Nanobody variants against ClpS

The target is the ATP-dependent Clp protease adaptor protein ClpS from Leptospiraceae: MTGAGVSQPSILEETEVRPRRNDGPWKVVLWDDDFHTYEYVIEMLMDVCQMPWEKAFQHAVEVDTKKKTIVFSGELEHAEFVHERILNYGPDPRMSSSKGSMTATLEQ

The starting binder is a 116-residue nanobody: QLQLVESGGGLVQAGGSLRLSCTASGSQSIPGWFRQGPGKEREFVAVILISSGSTYYVDSVKGRFTISRDNAKNTLYLQMNSLKSEDTAVYYCAAVASGGPNKLYWGKGTRVTVSS

Co-folded model of the target and the binder:
């Protein structure tokens, strides 16, 4: 553990921002909203998470009924990639009220 | 509001057959069937995509159950053959409404009991 340039024994040893990257698994949680259709959720999950139609549909049902669903669980770098892809997927062209992507959180 | 009314449930011996029906009050895009067995969460059984006619089934019913639809009657069917005790559940019709809110609508369910 590397600390600051000052030799202060107690503080630098445990405020070290040691990345918690591999205390996994890291989860990507998709959250319900009123601005994306079932079709959007299915297509997005198939594209971003490489899941078959049936799995994507079941996630769409889960987010609808339970307000959230875990769409990925694994290593931090891959979870970060999935999370960013969801946040950048864009609005649902089927809904004029859709102004952007769905909400997703990265959680451990 | 899309309304869904199931019928056709009942008591049947293992190895037997039942046909469930679900009549809808409006247009749907993804009609299907779910079921909830005793002490279990509600699970996906089958759907049919109106746009393509493609069908999808949970693995445990493949080859035994067939989903179909009569568009003129706005009625969804589930033909259940070779029934097993583990198929005992309340069966729910569900659908995504066309042109309406983007949520899944549910029927009240119809009970299927498979006795040995």
């Amino acid at each position: 553990m590397t600390g600051a340039g000052v030799s202060q024994p107690s503080i630098l040893e445990e405020t070290e921002v040691r990345p918690r990257r591999n205390d996994g698994p890291w989860k990507v949680v998709l959250w319900d909203d009123d601005f994306h259709t079932y079709e959007y959720v299915i297509e997005m999950l198939m594209d971003v998470c490489q899941m078959p139609w049936e799995k994507a549909f079941q996630h769409a049902v889960e987010v609808d009924t339970k307000k959230k669903t875990i769409v990925f669980s694994g290593e931090l770098e891959h979870a970060e990639f999935v999370h960013e892809r969801i946040l950048n997927y864009g609005p649902d062209p089927r809904m004029s009220s859709s102004k952007g992507s769905m909400t997703a959180t990265l959680e451990q | 509001q899309l309304q869904l009314v199931e019928s056709g449930g009942g008591l049947v011996q293992a190895g037997g057959s039942l046909r469930l029906s679900c009549t809808a009050s409006g247009s749907q895009s993804i009609p299907g069937w779910f079921r909830q067995g005793p002490g279990k969460e509600r699970e996906f059984v089958a759907v049919i995509l109106i746009s393509s006619g493609s069908t999808y089934y949970v693995d445990s019913v493949k080859g035994r159950f067939t989903i179909s639809r009569d568009n003129a009657k706005n009625t969804l069917y589930l033909q259940m053959n070779s029934l097993k005790s583990e198929d005992t559940a309340v069966y729910y019709c569900a659908a995504v409404a066309s042109g309406g809110p983007n949520k899944l609508y549910w029927g009240k369910g119809t009970r299927v009991t498979v006795s040995s």

All structures here are predicted, and every effect comes from comparing modelled interfaces rather than from measurement. Numbering runs sequentially along each chain, without an antibody scheme.

At the start, binder Ile30, Val47, Leu49 and Tyr56 surround target Trp53, while binder Phe34 and Phe44 rest against target Phe57. In the binder's CDR3 loop, Val96 and Leu104 meet target Tyr38, and Asn102 reaches target His36. Binder Glu41 forms a salt bridge with target Lys66. Each mutant is made from the template, meaning the best design so far.

L49V shortens a binder leucine lying against target Trp53. Compared with the template, it produces tighter predicted binding and is kept. Val49 still meets the tryptophan, while binder Pro101 gains contact with target Asp34 and Met95. The smaller side chain may let the nanobody settle differently.

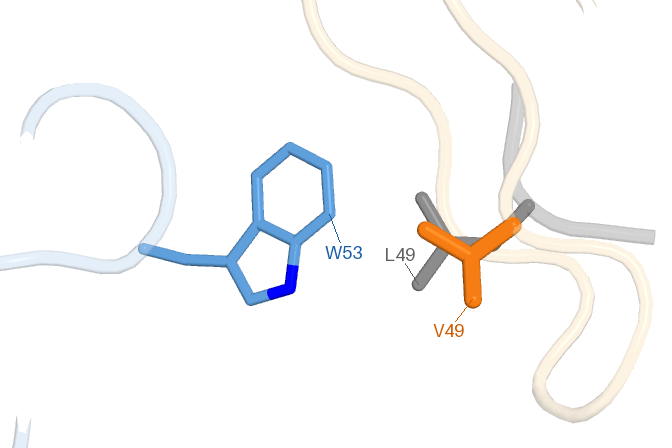
L49V beside target Trp53, with the old side chain gray, the new one orange and the target blue. Dashes in these pictures mark polar contacts in a single prediction; the description keeps to bonds found in a majority of the models.

I30L moves the branch point of a side chain touching target Trp53 and Phe57. The model estimates essentially unchanged binding, so the template stays. Leu30 trades target Phe57 for Tyr38, plausibly an even exchange of aromatic partners.

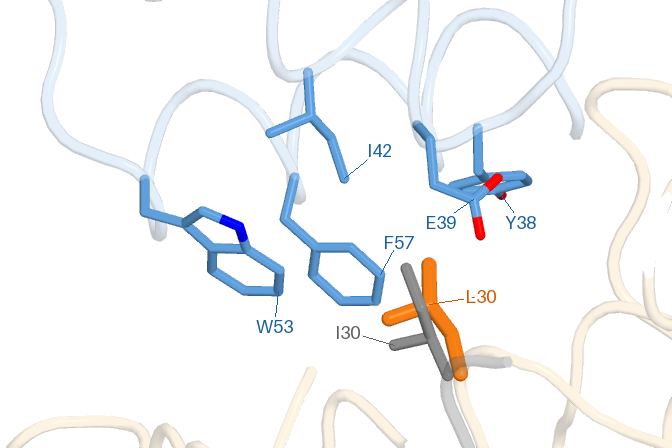
I30L among target Tyr38, Trp53 and Phe57.

I30L/A97L pairs the same swap with a larger residue at binder Ala97, which has no lasting target contact. The predicted verdict is stabilizing, and both mutations enter the template. Leu30 again meets target Tyr38 and Trp53. Since I30L alone is neutral, Leu97 appears to make the difference in this background, although it finds no stable partner on the target to explain why.

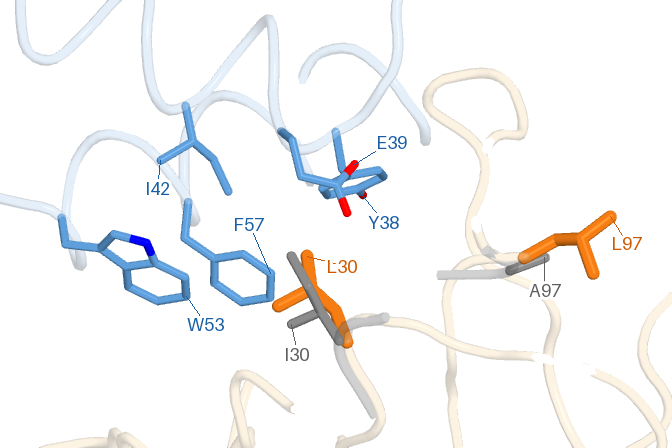
I30L/A97L with target Tyr38, Trp53 and Phe57.

Y56R/N102Y replaces a tyrosine lying on target Trp53 and Glu54, and an asparagine hydrogen bonded to the backbone of target His36 and Ala60. The pair is flagged as far looser in the prediction. Arg56 forms a salt bridge with target Glu54, and Tyr102 reaches target Asp32, Val63 and Asp64 but drops the Ala60 bond. Losing the ring at 56 or crowding the site at 102 could each outweigh the added contacts.

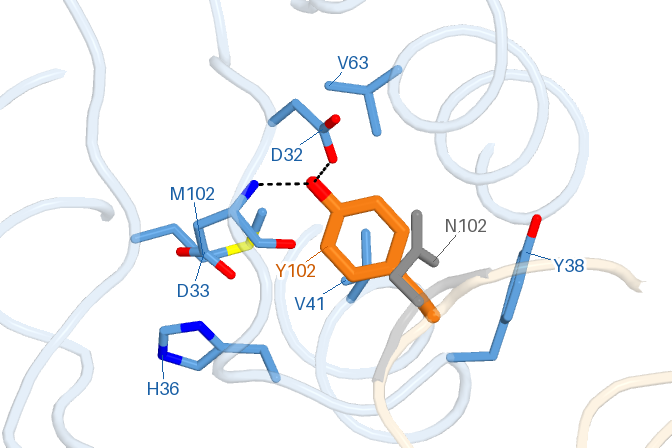
N102Y among target Asp32, His36, Tyr38 and Val63.

P101D/K103D alters the proline on target Asp34 and Met95 and a lysine grazing target Tyr38 and Asp64. Against the template, it gives much looser computed binding. Asp101 holds no contact, Asp103 sits near target Asp64, and binder Asn102 loses its backbone bond to target His36. Repulsion from this acidic surface is a likely cause, perhaps along with the loss of proline's rigidity.

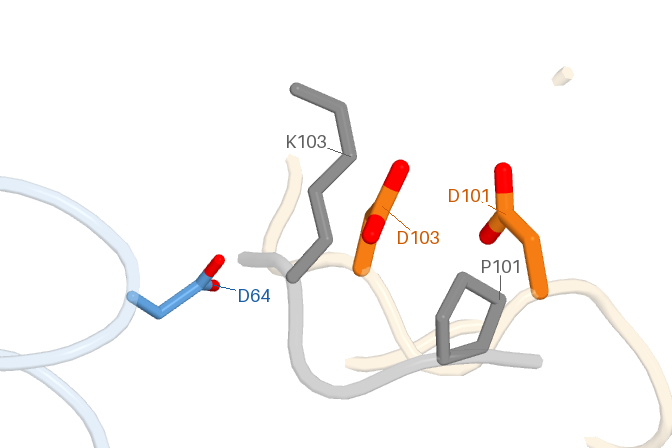
P101D/K103D near target Asp64, with the old binder laid onto the new pose.

L30I/K103R reverts the leucine on target Tyr38 and Trp53 and exchanges the lysine near target Asp64. The model estimates diminished binding. Arg103 forms salt bridges with target Asp32, Asp34 and Asp64, but Ile30 only skims its neighbours and binder Glu41 parts from target Lys66. The new charge pairs apparently fail to cover these losses, though neither mutation can be blamed alone.

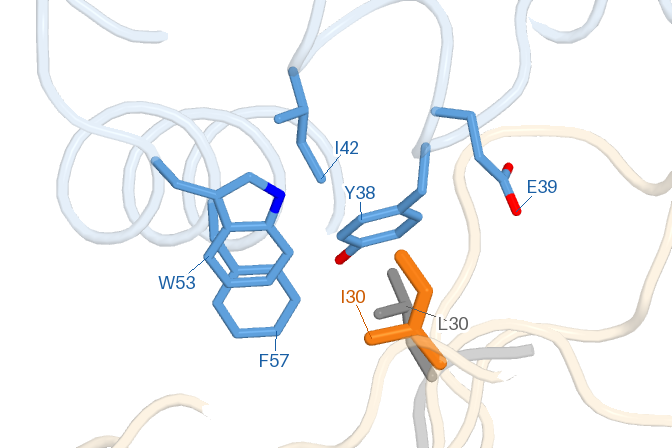
L30I among target Tyr38, Trp53 and Phe57.

V49L/N102F restores leucine against target Trp53 and replaces the asparagine beside target Tyr38 and Val41. The computed verdict is neutral, and the template is unchanged. Phe102 keeps the backbone bond to target His36 and spreads onto target Asp32, Val63 and Met102. Because valine was earlier preferred at 49, a gain from the ring may be masking a loss there, but this pair cannot establish that.

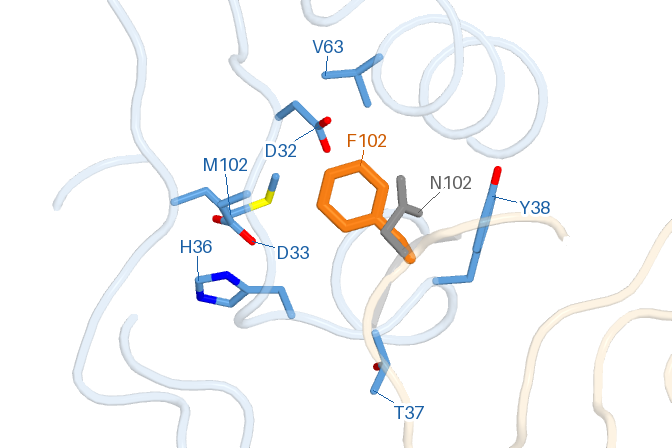
N102F among target Asp32, His36, Tyr38 and Val63.

V96A trims a binder valine that leans on target Tyr38. It is flagged as probably tighter in the model and becomes the template. Ala96 still touches the tyrosine, and no new contact accounts for the gain. One possibility is that the ring fits more comfortably against a smaller neighbour.

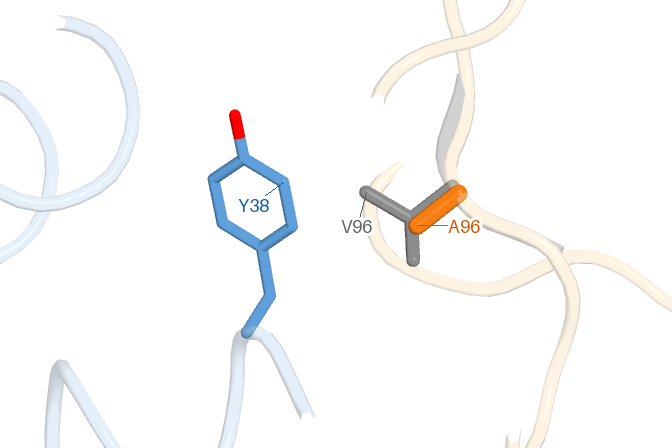
V96A beside target Tyr38.

L30R puts a charge in place of the leucine between target Tyr38 and Trp53. Relative to the template, predicted binding is far looser. Arg30 forms a salt bridge with target Glu39 and stays on Trp53, but leaves Tyr38. This aromatic patch seems to need a nonpolar side chain more than an ion pair.

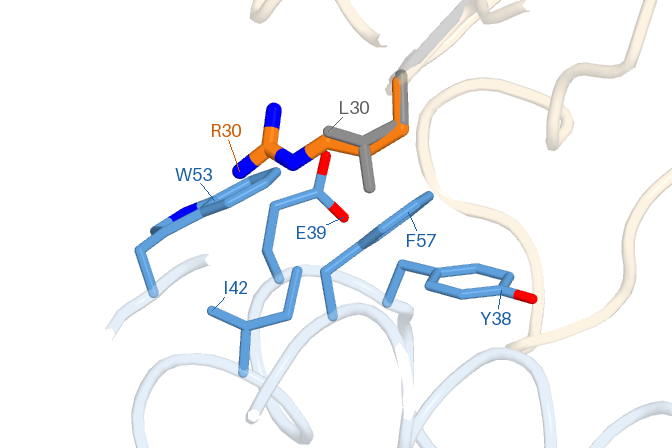
L30R with target Tyr38, Glu39 and Trp53.

P101L/L104Y changes the proline on target Asp34 and Met95 and the leucine on target Tyr38. The model estimates sharply diminished binding. Both new residues keep those partners, and Tyr104 adds target Phe57, so the contacts leave the drop unexplained. A more flexible loop or excess bulk at 104 could be responsible.

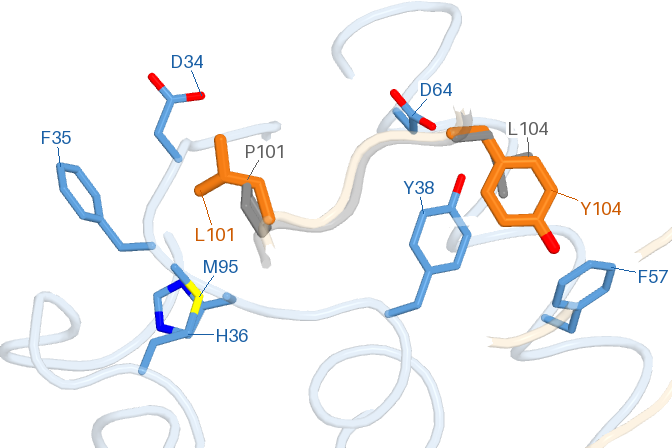
P101L/L104Y with target Asp34, Tyr38, Phe57 and Met95.

G100V adds a branched side chain to a binder glycine that only brushes target His36, Thr37 and Met95. The predicted verdict is strongly destabilizing. Val100 makes the same faint contacts. Glycine may permit a turn in CDR3 that valine cannot easily adopt.

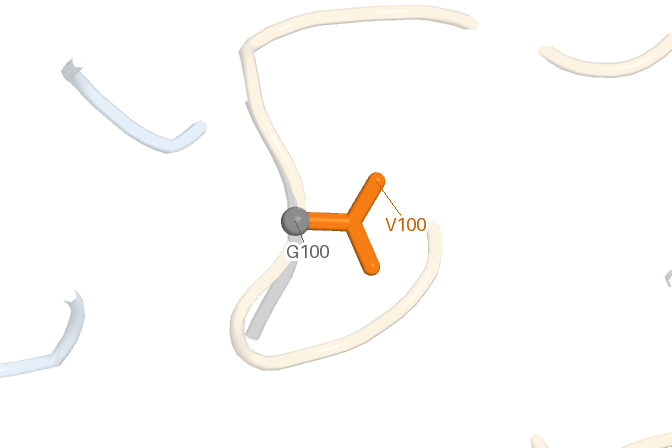
G100V, with no target residue close enough to be drawn.

P101E changes only the proline resting on target Asp34 and Met95. The model flags it as probably looser than the template. Glu101 loses the methionine and brings its negative charge close to the aspartate. Repulsion probably contributes, but every mutant lacking this proline fares worse, including the one with uncharged leucine, so the ring itself may matter.

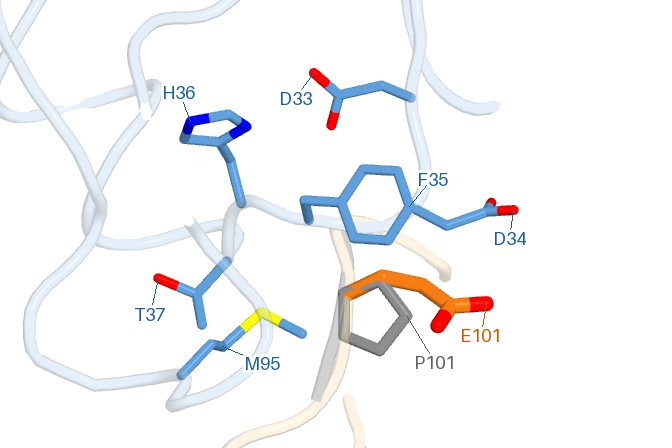
P101E near target Asp34, His36 and Met95.

L104I reshapes the leucine that touches target Tyr38 and bonds through its backbone to target Asp64. Set against the template, it produces looser modelled binding. Ile104 keeps both interactions and also presses on the aspartate. With no contact lost, the cost may lie in branching so close to the backbone.

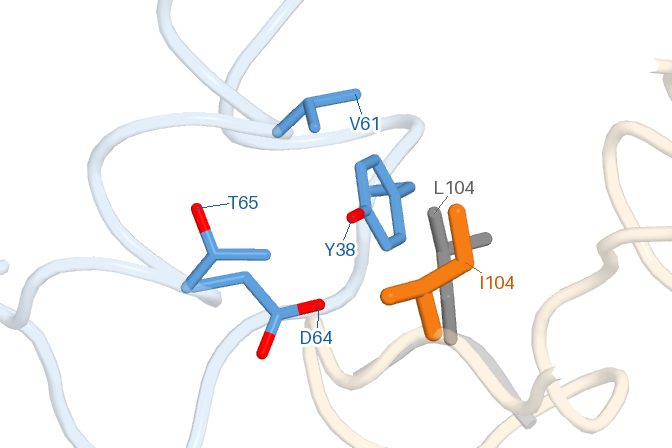
L104I among target Tyr38, Val61 and Asp64.

N102H replaces the asparagine that links the backbones of target His36 and Ala60. The model estimates no appreciable change in binding, and Asn102 stays. His102 retains the His36 bond and exchanges Ala60 for the backbone of target Asp33. The site seems able to house a ring, with one polar contact standing in for another.

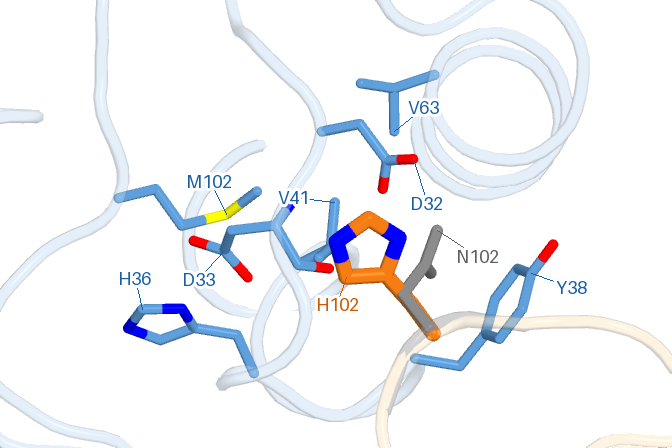
N102H among target Asp33, His36, Tyr38 and Val41.

G100H places a ring at the glycine bordering target His36, Thr37 and Met95. The computed verdict is destabilizing. His100 merely grazes these residues and target Tyr38, so it probably restricts the loop while giving little back.

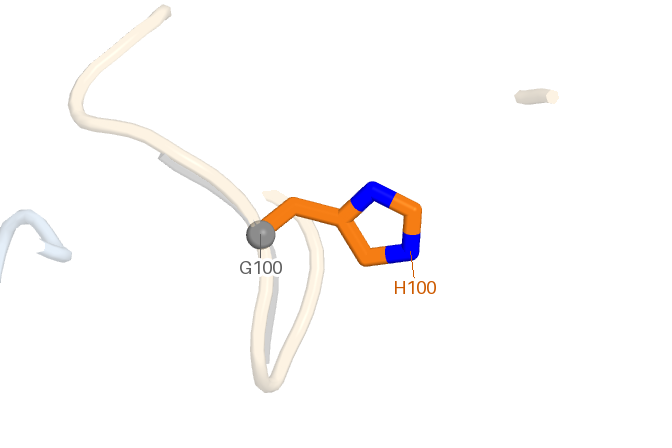
G100H, with no target residue near enough to show.

S29R/N102E replaces a serine hydrogen bonded to target Glu39 and the asparagine bonded to target His36 and Ala60. This mutant is flagged for much looser predicted binding. Arg29 forms a salt bridge with target Glu39, while Glu102 lies close to target Asp32 and Asp64. An acid between two acids is the likelier problem, although the mutations are not tested separately.

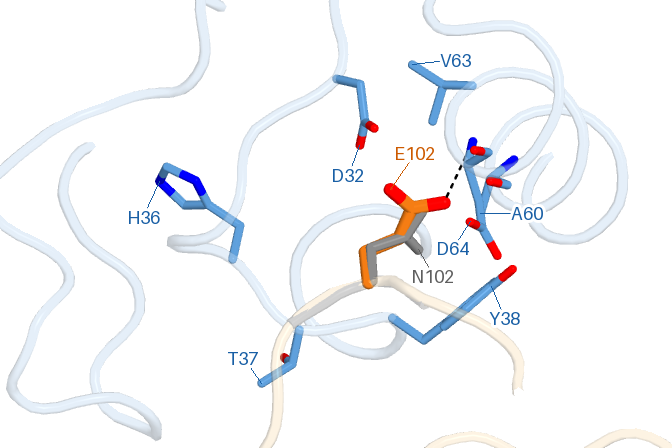
N102E with target Asp32, His36 and Asp64.

G100I installs a larger branched residue at the glycine skirting target His36, Thr37 and Met95. Compared with the template, it is expected to bind far more loosely. Ile100 hardly reaches the target, binder Val47 leaves target Phe57, and binder Asn102 leaves target Val41. Isoleucine and valine both branch next to the backbone and both cost more than histidine, which fits a constraint on loop shape.

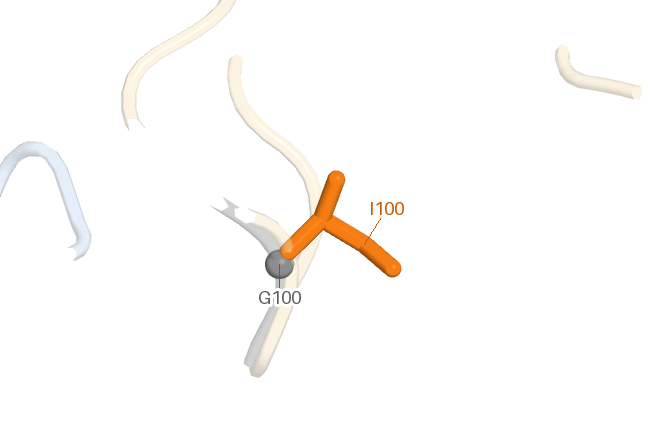
G100I, with no target residue within drawing range.

The best design overall carries I30L/L49V/V96A/A97L and is predicted to bind far better than the start, with a confidently modelled interface: QLQLVESGGGLVQAGGSLRLSCTASGSQSLPGWFRQGPGKEREFVAVIVISSGSTYYVDSVKGRFTISRDNAKNTLYLQMNSLKSEDTAVYYCAAALSGGPNKLYWGKGTRVTVSS

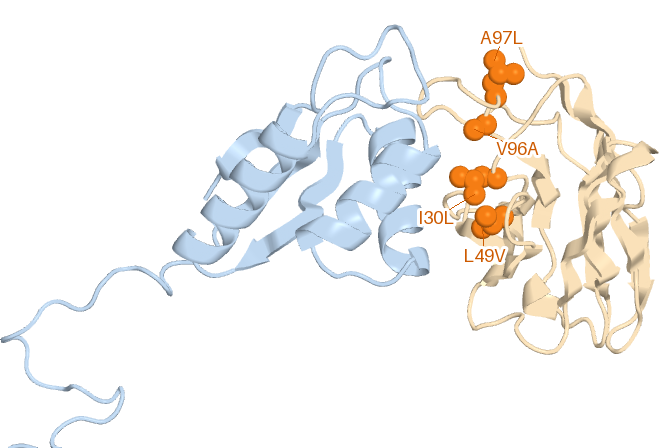
The final complex, with the target pale blue, the binder pale orange and the side chains of I30L/L49V/V96A/A97L as orange spheres.

The predictions favor compact nonpolar side chains against target Tyr38 and Trp53, supplied by binder Leu30, Val47, Val49, Ala96 and Leu104. Binder Phe34, Phe44 and Tyr56 add aromatic cover over target Val61, Phe57 and Trp53, and binder Leu97 appears to help indirectly. Polar links join binder Ser29 to target Glu39 and binder Glu41 to target Lys66.

In CDR3, the model prefers Gly100 and Pro101, followed by backbone hydrogen bonds from binder positions 102 and 104 to target His36 and Asp64. Position 102 accepts asparagine or histidine, and possibly phenylalanine. The predictions argue against arginine at binder position 30, bulky side chains at 100, isoleucine at 104, and acidic residues at 101 to 103, which face the target's aspartates. No mutant that adds a salt bridge improves on its template, so close fit and an intact loop shape look like the better priorities.